Mutating a minibinder against a Streptomyces whiE protein

The target was the 16.7 kDa protein of the Streptomyces whiE locus, possibly one domain of it. Its site combined a patch of mostly hydrophobic strand residues with proline-containing loops and short helices.

Target sequence: MAAEAPAGRPTGTAEPRVTKVAAADVPSSPRHGGDLRIVLGPATTGVASGFMGTGLLAAGERIREHYHPYSDEFMYVVQGALEVTTDGKDVHRVTAGEGILIPRMTRHKMLNDGTVPTFVVFHSCPLAPRPELGHVDTEEDDPDET

Starting binder, 72 residues: SEKELEDYLGSSEILEYALENLSEEEFAEILKPVFGDEADSIVEFAFKKVKENGRTAEQIYWFLWLIENGQD

The predicted pose of the binder on its target:
């Protein structure tokens, strides 16, 4: 008779609960030189369907070209503007109040070529089967990359 | 050159071993080449999520992978 198992099993079972997460409580990424935080995702909520985060890119900061084999990306610009280049040549300028859908398997890179910080919210779903399969870097090594 | 997490933690299974067998300080030293000065806070976050919220090594590895490799 297992019908009365108590709430609070310590495993990441299939039933995440309504969960609020403050970005201030999530470590930022040092990789970008800016402030990137995975606010809602497997670690913070136990969710298995995707993740949502925030990004703050200083003037001149960029995100290297890559693609996601399994996930579509939904990005919304809250403040500032962002140049998104897809497939190595198609340029999209996304400004405050606009969103861009970047389908799976689409190479993309991003640049804040403006003079002020750009703040974005992004969401990707579904998750890859494993984390290391979710991101494929497509830029050649750049020894001067910071 | 930019796959440094895989060089130090090649899989969520290796991460599971680290979470079960290392102190926060020892684990931060492993992650320092990848995350620099942020390694201590990242490790504290990871251990807290495991201990307080029951997160699995794979759920933690999702976080580490995503912040190391970028969102998009």
């Amino acid at each position: 008779m297992a019908a009365e198992a108590p709430a609070g099993r310590p495993t990441g079972t299939a039933e995440p609960r309504v969960t609020k997460v403050a970005a201030a409580d999530v470590p930022s990424s040092p990789r970008h030189g800016g402030d990137l935080r995975i606010v809602l995702g497997p670690a913070t909520t136990g969710v298995a369907s995707g993740f949502m985060g925030t990004g703050l890119l200083a003037a001149g900061e960029r995100i290297r070209e890559h693609y996601h084999p399994y996930s579509d990306e939904f990005m919304y610009v809250v403040q500032g503007a962002l140049e998104v280049t897809t497939d190595g040549k198609d340029v999209h300028r996304v400004t405050a109040g606009e969103g861009i859908l970047i389908p799976r398997m689409t190479r993309h890179k991003m640049l804040n070529d403006g003079t002020v910080p750009t703040f974005v919210v992004f969401h990707s779903c579904p998750l890859a089967p494993r984390p290391e399969l979710g991101h494929v870097d497509t830029e050649e090594d750049d020894p001067d990359e910071t | 050159s930019e796959k440094e997490l895989e060089d130090y933690l090649g899989s969520s299974e290796i991460l599971e071993y680290a979470l079960e067998n290392l102190s926060e300080e020892e684990f931060a030293e492993i992650l320092k080449p990848v995350f620099g000065d942020e390694a201590d806070s990242i490790v504290e976050f990871a251990f807290k999520k495991v201990k307080e919220n029951g997160r699995t090594a794979e759920q933690i590895y999702w976080f580490l992978w995503l912040i190391e490799n970028g969102q998009d």

All structures were modeled, so every binding effect here is a prediction rather than a measurement.

At the start, the binder's fourth helix set Ile42 and Phe45 against target Pro27, and the following loop hydrogen-bonded to the target backbone through Arg55. The fifth helix presented Tyr61, Trp62, Phe63, Trp65 and Leu66, then ended in a short tail. Each mutant was compared with the parent sequence, the best design up to that point, and its mutations were carried forward only if it ranked higher.

S11Q with E58W greatly reduced predicted binding. Binder Ser11, in a loop, and Glu58, in the fifth helix, had only grazed the target around Arg130. The mutant had no reliable placement. Tryptophan may have been too bulky there, but such light contacts did not explain so large a loss.

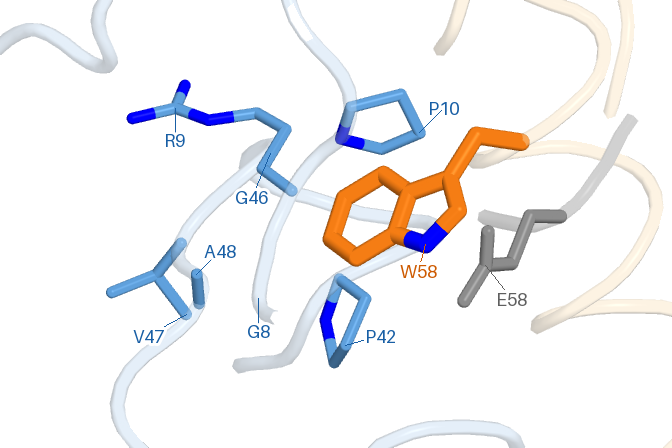
Binder E58W near target Pro42, Gly46 and Val47, with the old side chain gray, the new one orange and target residues blue. Each close-up shows one of several predicted models, with close polar atoms joined by dashes; a bond that most other predictions lack is treated as absent in the text.

K49I with E68A ranked lower. In the fourth helix, Ile49 rested on target Ala43, which lysine had only brushed. In the fifth, Ala68 exchanged a faint contact with target Arg31 for a backbone hydrogen bond to His32. Binder Phe45 lost target Thr44, which may have offset these gains.

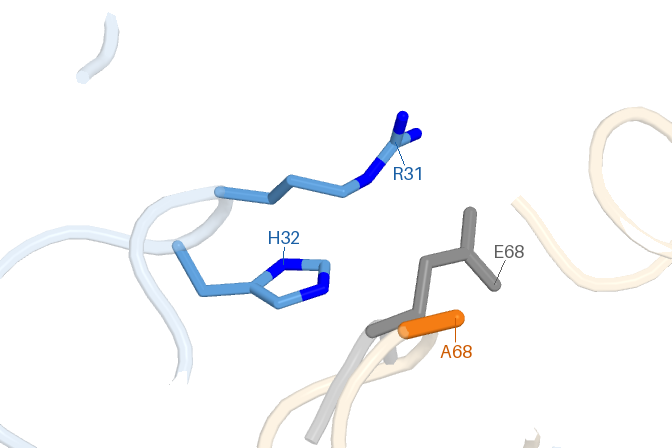
Binder E68A beside target Arg31 and His32.

The combination S1N, G54W, I67L and D72R was strongly disfavored by the calculation. Binder Ile67 and Asp72 had made backbone hydrogen bonds to target Ser29 and His108, respectively, while Ser1 and Gly54 made little or no contact. No dependable complex emerged. Replacing a flexible loop glycine or reversing the last side chain's charge could each have been responsible.

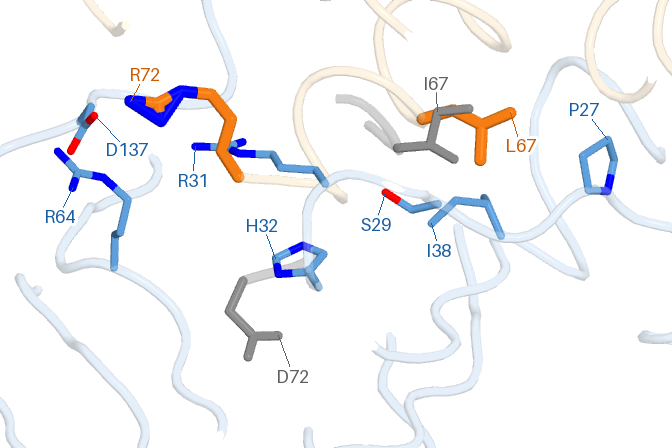
Binder D72R and I67L, overlaid on the parent pose, near target Pro27, Ser29 and Arg31.

F45L, Q71M and D72H together ranked far lower. Binder Phe45 had covered target Pro27, Ala43 and Thr44, while the tail's Gln71 lay loosely near target Phe51 and Asp72 bonded to target His108. The mutant's position was uncertain. Leucine might not span the surface that the ring did, although the tail mutations could also have mattered.

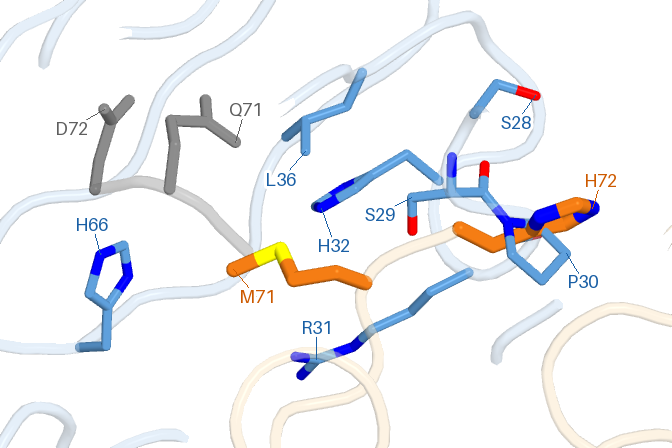
Binder Q71M and D72H, overlaid on the parent pose, near target His32, Leu36 and His66.

G70A with D72I improved predicted binding. Ile72 kept the backbone hydrogen bond to target His108, added one to His66, and nestled among target Leu36, Ile63, Met75, Met110 and Phe122. Ala70 made only light contact, and binder Gln71 gained a hydrogen bond to target His135. Offering a hydrophobic pocket a branched hydrocarbon in place of a carboxylate was the likeliest benefit, though neither mutation was tested alone. This mutant became the parent sequence.

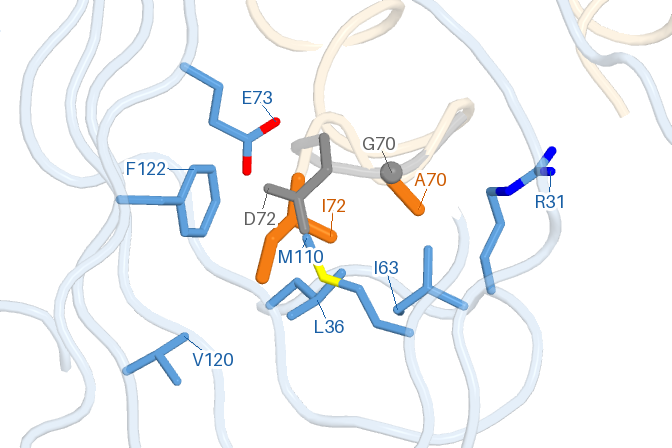
Binder D72I and G70A with target Leu36, Ile63, Met110 and Phe122.

E2V, Y61F, F63Y and A70V were predicted to diminish binding sharply. In the first helix, Val2 lost glutamate's contact with target His135, whereas Phe61 stayed on target Pro131. Tyr63 hydrogen-bonded to the backbone of target Pro27 but left Ile38. Val70 reached target Leu36, Ile38 and Phe122, while binder Gln71 lost target Phe51 and His68. The new contacts may have come at the cost of the tail's fit.

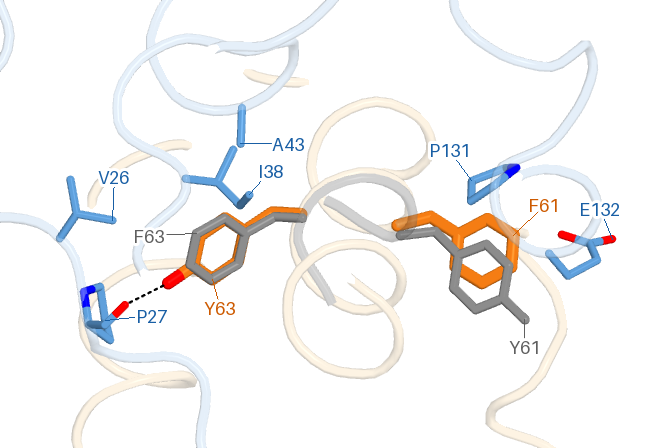
Binder F63Y and Y61F with target Pro27, Ile38 and Pro131.

With S1D, I67L and A70V, predicted binding was reduced. Asp1 lost serine's faint contact with target Arg31, Leu67 spread over target Pro27 to Ser29, and Val70 met target His32, Leu36 and Ile63. However, binder Phe63 came off target Val26 and Ile38, and binder Asn69 lost its backbone bond to target His135. Extra local packing seemed to displace neighboring contacts.

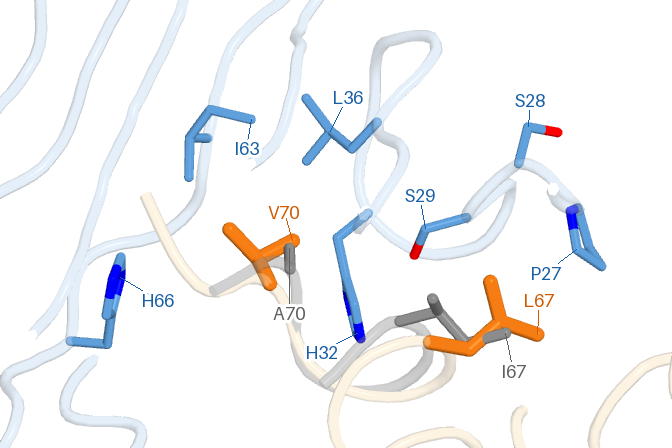
Binder A70V and I67L with target Pro27, Ser29, His32 and Leu36.

I60A with F63M ranked much lower. Within the fifth helix, Phe63 had lain against target Val26, Pro27, Ile38 and Ala43, while Ile60 only skimmed Ala43. The mutant could not be placed reliably. Losing the aromatic face might have loosened the interface, or shortening Ile60 might have weakened the binder's own packing.

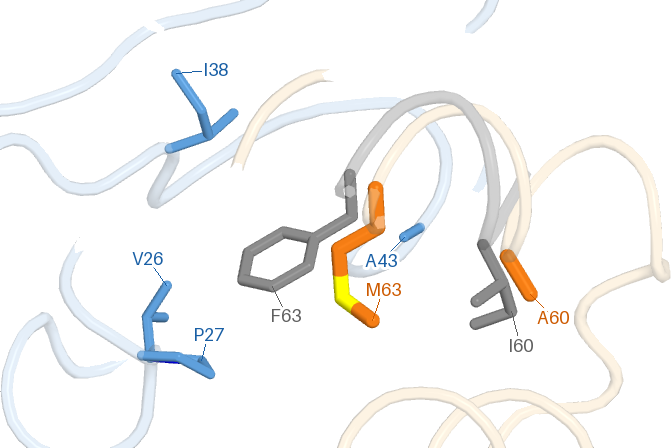
Binder F63M and I60A with target Val26, Pro27, Ile38 and Ala43.

E38L with E68K left predicted binding essentially unchanged. Leu38, in the fourth helix, rested on target Pro30 as glutamate had. Lys68 gave up a salt bridge and brought a like charge near target Arg31, but its backbone bonded to that residue. New tail contacts with target His68 and Gly134 may have balanced losses at binder Phe63 and Ile67. Neither mutation was kept.

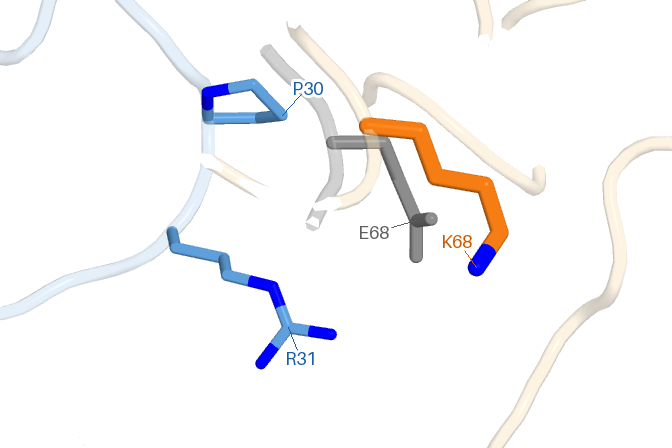
Binder E68K beside target Pro30 and Arg31.

The calculation strongly disfavored F35N, E68R and I72L in combination. Binder Phe35, in the third helix, had covered target Pro30, Glu68 had paired with target Arg31, and Ile72 had occupied the strand pocket. With no trustworthy model of this complex, lost ring packing, charge repulsion and a poorer fit for leucine all remained possible causes.

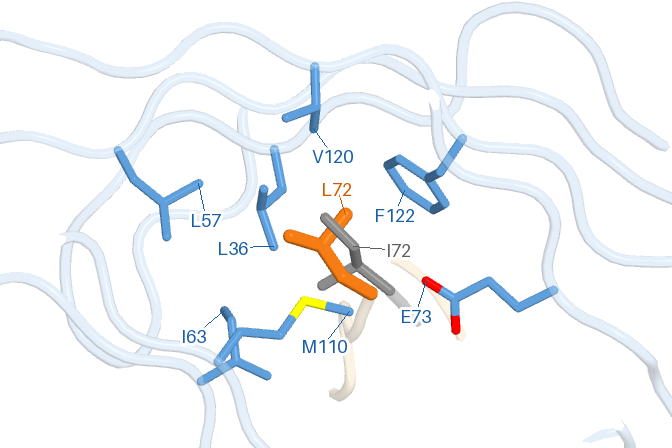
Binder I72L among target Leu36, Ile63, Met110, Val120 and Phe122.

Q71V with I72K sharply reduced predicted binding. Binder Gln71 had hydrogen-bonded to target His68 and His135, which valine's side chain cannot do, and lysine put a charge at the position that had filled the hydrophobic pocket. Either could explain why no well-defined complex was predicted.

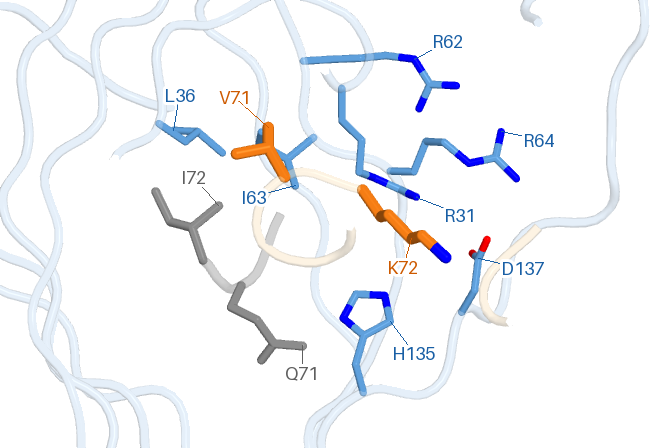
Binder I72K and Q71V, overlaid on the parent pose, near target Leu36, Ile63 and His135.

The mutant carrying F45H and N69K ranked far lower. Binder Phe45 had contacted target Pro27 and Thr44, and Asn69, at the end of the fifth helix, had engaged target His135. The new arrangement was unresolved. A smaller, more polar ring may suit the proline surface poorly, but the lysine's effect could not be separated.

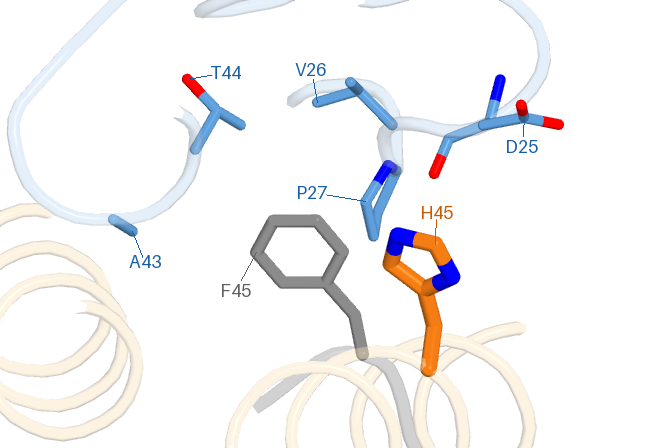
Binder F45H, overlaid on the parent pose, near target Pro27, Ala43 and Thr44.

E2D with E38L was predicted to diminish binding. The shorter Asp2 no longer lay against target His135 and only brushed Arg31, while Leu38 kept target Pro30. Because E38L had appeared in a neutral mutant, lost reach at binder position 2 seemed the more likely cause.

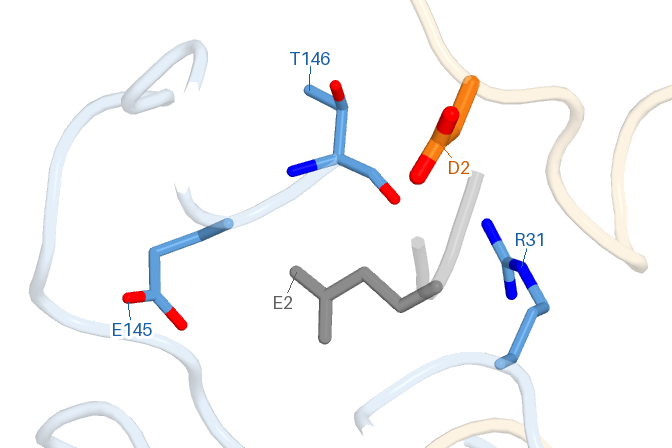
Binder E2D, with the parent overlaid on the new pose, near target Arg31, Glu145 and Thr146.

R55V, F63M and E68W together were disfavored by the calculation. Binder Arg55 had hydrogen-bonded to the backbone of target Ala43, Thr44 and Thr45. Val55 and Met63 each retained only packing against Ala43, and Trp68 replaced the salt bridge to target Arg31 with packing and a backbone bond. The binder shifted, its Tyr61 bonding to target Glu132 as its Gln71 lost bonds to target His68 and His135. This suggested that the replaced residues had helped set its orientation.

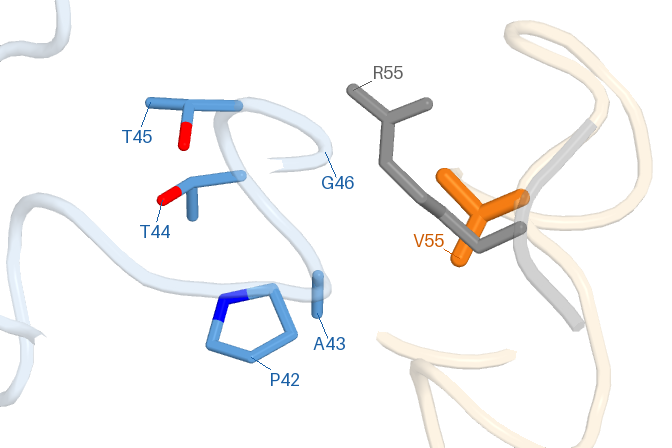
Binder R55V beside target Pro42 through Gly46.

For R55Y with A70S, predicted binding was greatly reduced. Tyrosine cannot reproduce arginine's spread of hydrogen bonds to the target backbone, and serine added a hydroxyl where binder Ala70 had lightly touched target Leu36 and Ile63. Both were plausible penalties, but the mutant gave no reliable geometry in which to check them.

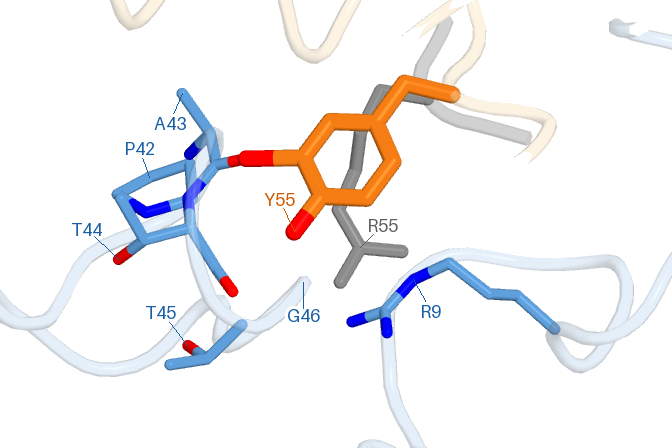
Binder R55Y near target Ala43, Thr44 and Thr45.

E6Q, E38K, Y61R and Q71S were predicted to boost binding. Arg61 preserved the packing on target Pro131 and added a salt bridge to Glu132, which binder position 6 no longer grazed. Lys38 likewise kept target Pro30 and added a hydrogen bond to Ser28. Ser71 retained the bond to target His135 but gave up Phe51 and His68. Binder Glu58 gained target Pro131, while binder Ile67 and Asn69 lost backbone bonds. Long side chains that lay their carbons on a proline and reach a polar neighbor may have outweighed the losses. All four mutations entered the parent sequence.

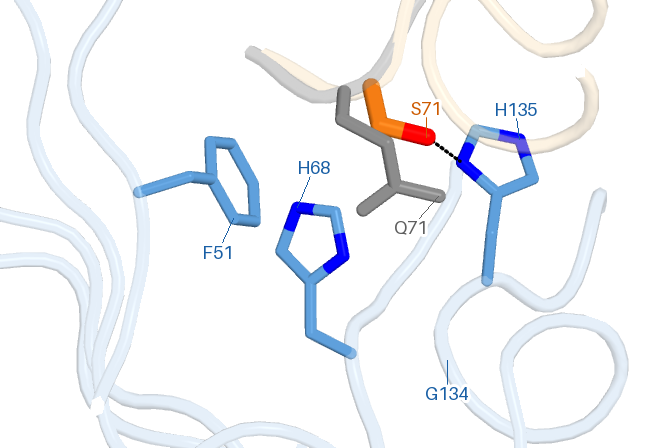
Binder Q71S with target Phe51, His68, Gly134 and His135.

S41E, E44R and K49L, all in the fourth helix, ranked higher. Glu41 and Leu49 turned glancing contacts into packing on target Pro27 and Ala43, respectively, while position 44 remained without a steady target contact. Binder Lys38 and Ile67 gained contacts along target Pro27 to Ser29, although binder Glu58 lost target Pro131 and binder Phe63 lost target Val26 and Ile38. Broader coverage of this surface may explain the gain, which could not be assigned to one mutation. All three were kept.

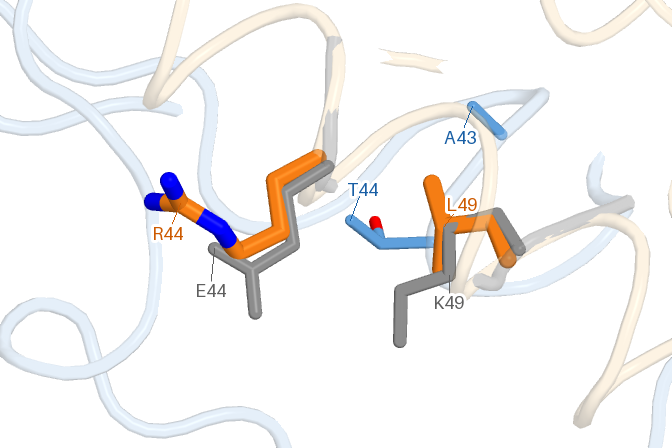
Binder K49L and E44R with target Ala43 and Thr44.

That mutant was the best design overall and ranked far higher than the start. It carried E6Q, E38K, S41E, E44R, K49L, Y61R, G70A, Q71S and D72I.

Final sequence: SEKELQDYLGSSEILEYALENLSEEEFAEILKPVFGDKADEIVRFAFKLVKENGRTAEQIRWFLWLIENASI

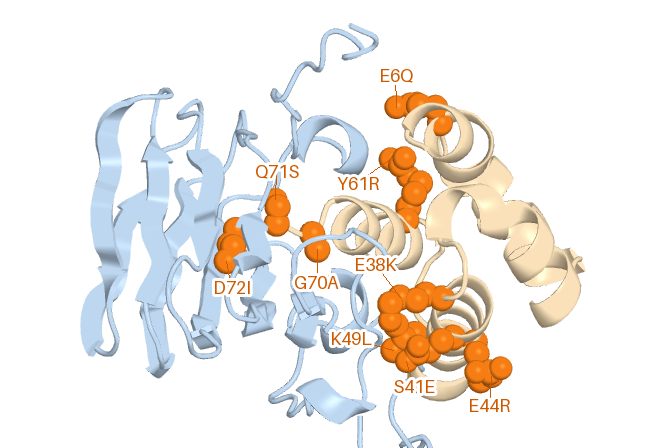
The final complex, with the target pale blue, the binder pale orange and side chains that differ from the start shown as orange spheres.

For this target, the predictions favored a binder ending in Ile72, its side chain among target Ile63, Met110, Val120 and Phe122 and its backbone bonded to target His66 and His108. Small residues led into it, with Ala70 on target Leu36 and Ser71 bonded to target His66 and His135. Aromatic binder residues covered the target's prolines: Phe35 on Pro30, Phe45 and Phe63 on Pro27, and Trp62 and Trp65 on Pro131. Those tryptophans, like binder Leu66 on target Ile38 and Phe51, were never mutated, so their importance was inferred from contacts alone. Around this core, the favored design had Arg55 for the target backbone at Ala43 and Thr44, Leu49 for target Ala43, and the long, basic Lys38 and Arg61 for target Ser28 and Glu132.

The predictions argued against replacing binder Phe45, Phe63 or Arg55, putting valine at position 70, or placing a charge at position 72. Each of these warnings came from mutants with several mutations. Added hydrophobic contact was not enough by itself, since several mutants gained it and still ranked lower.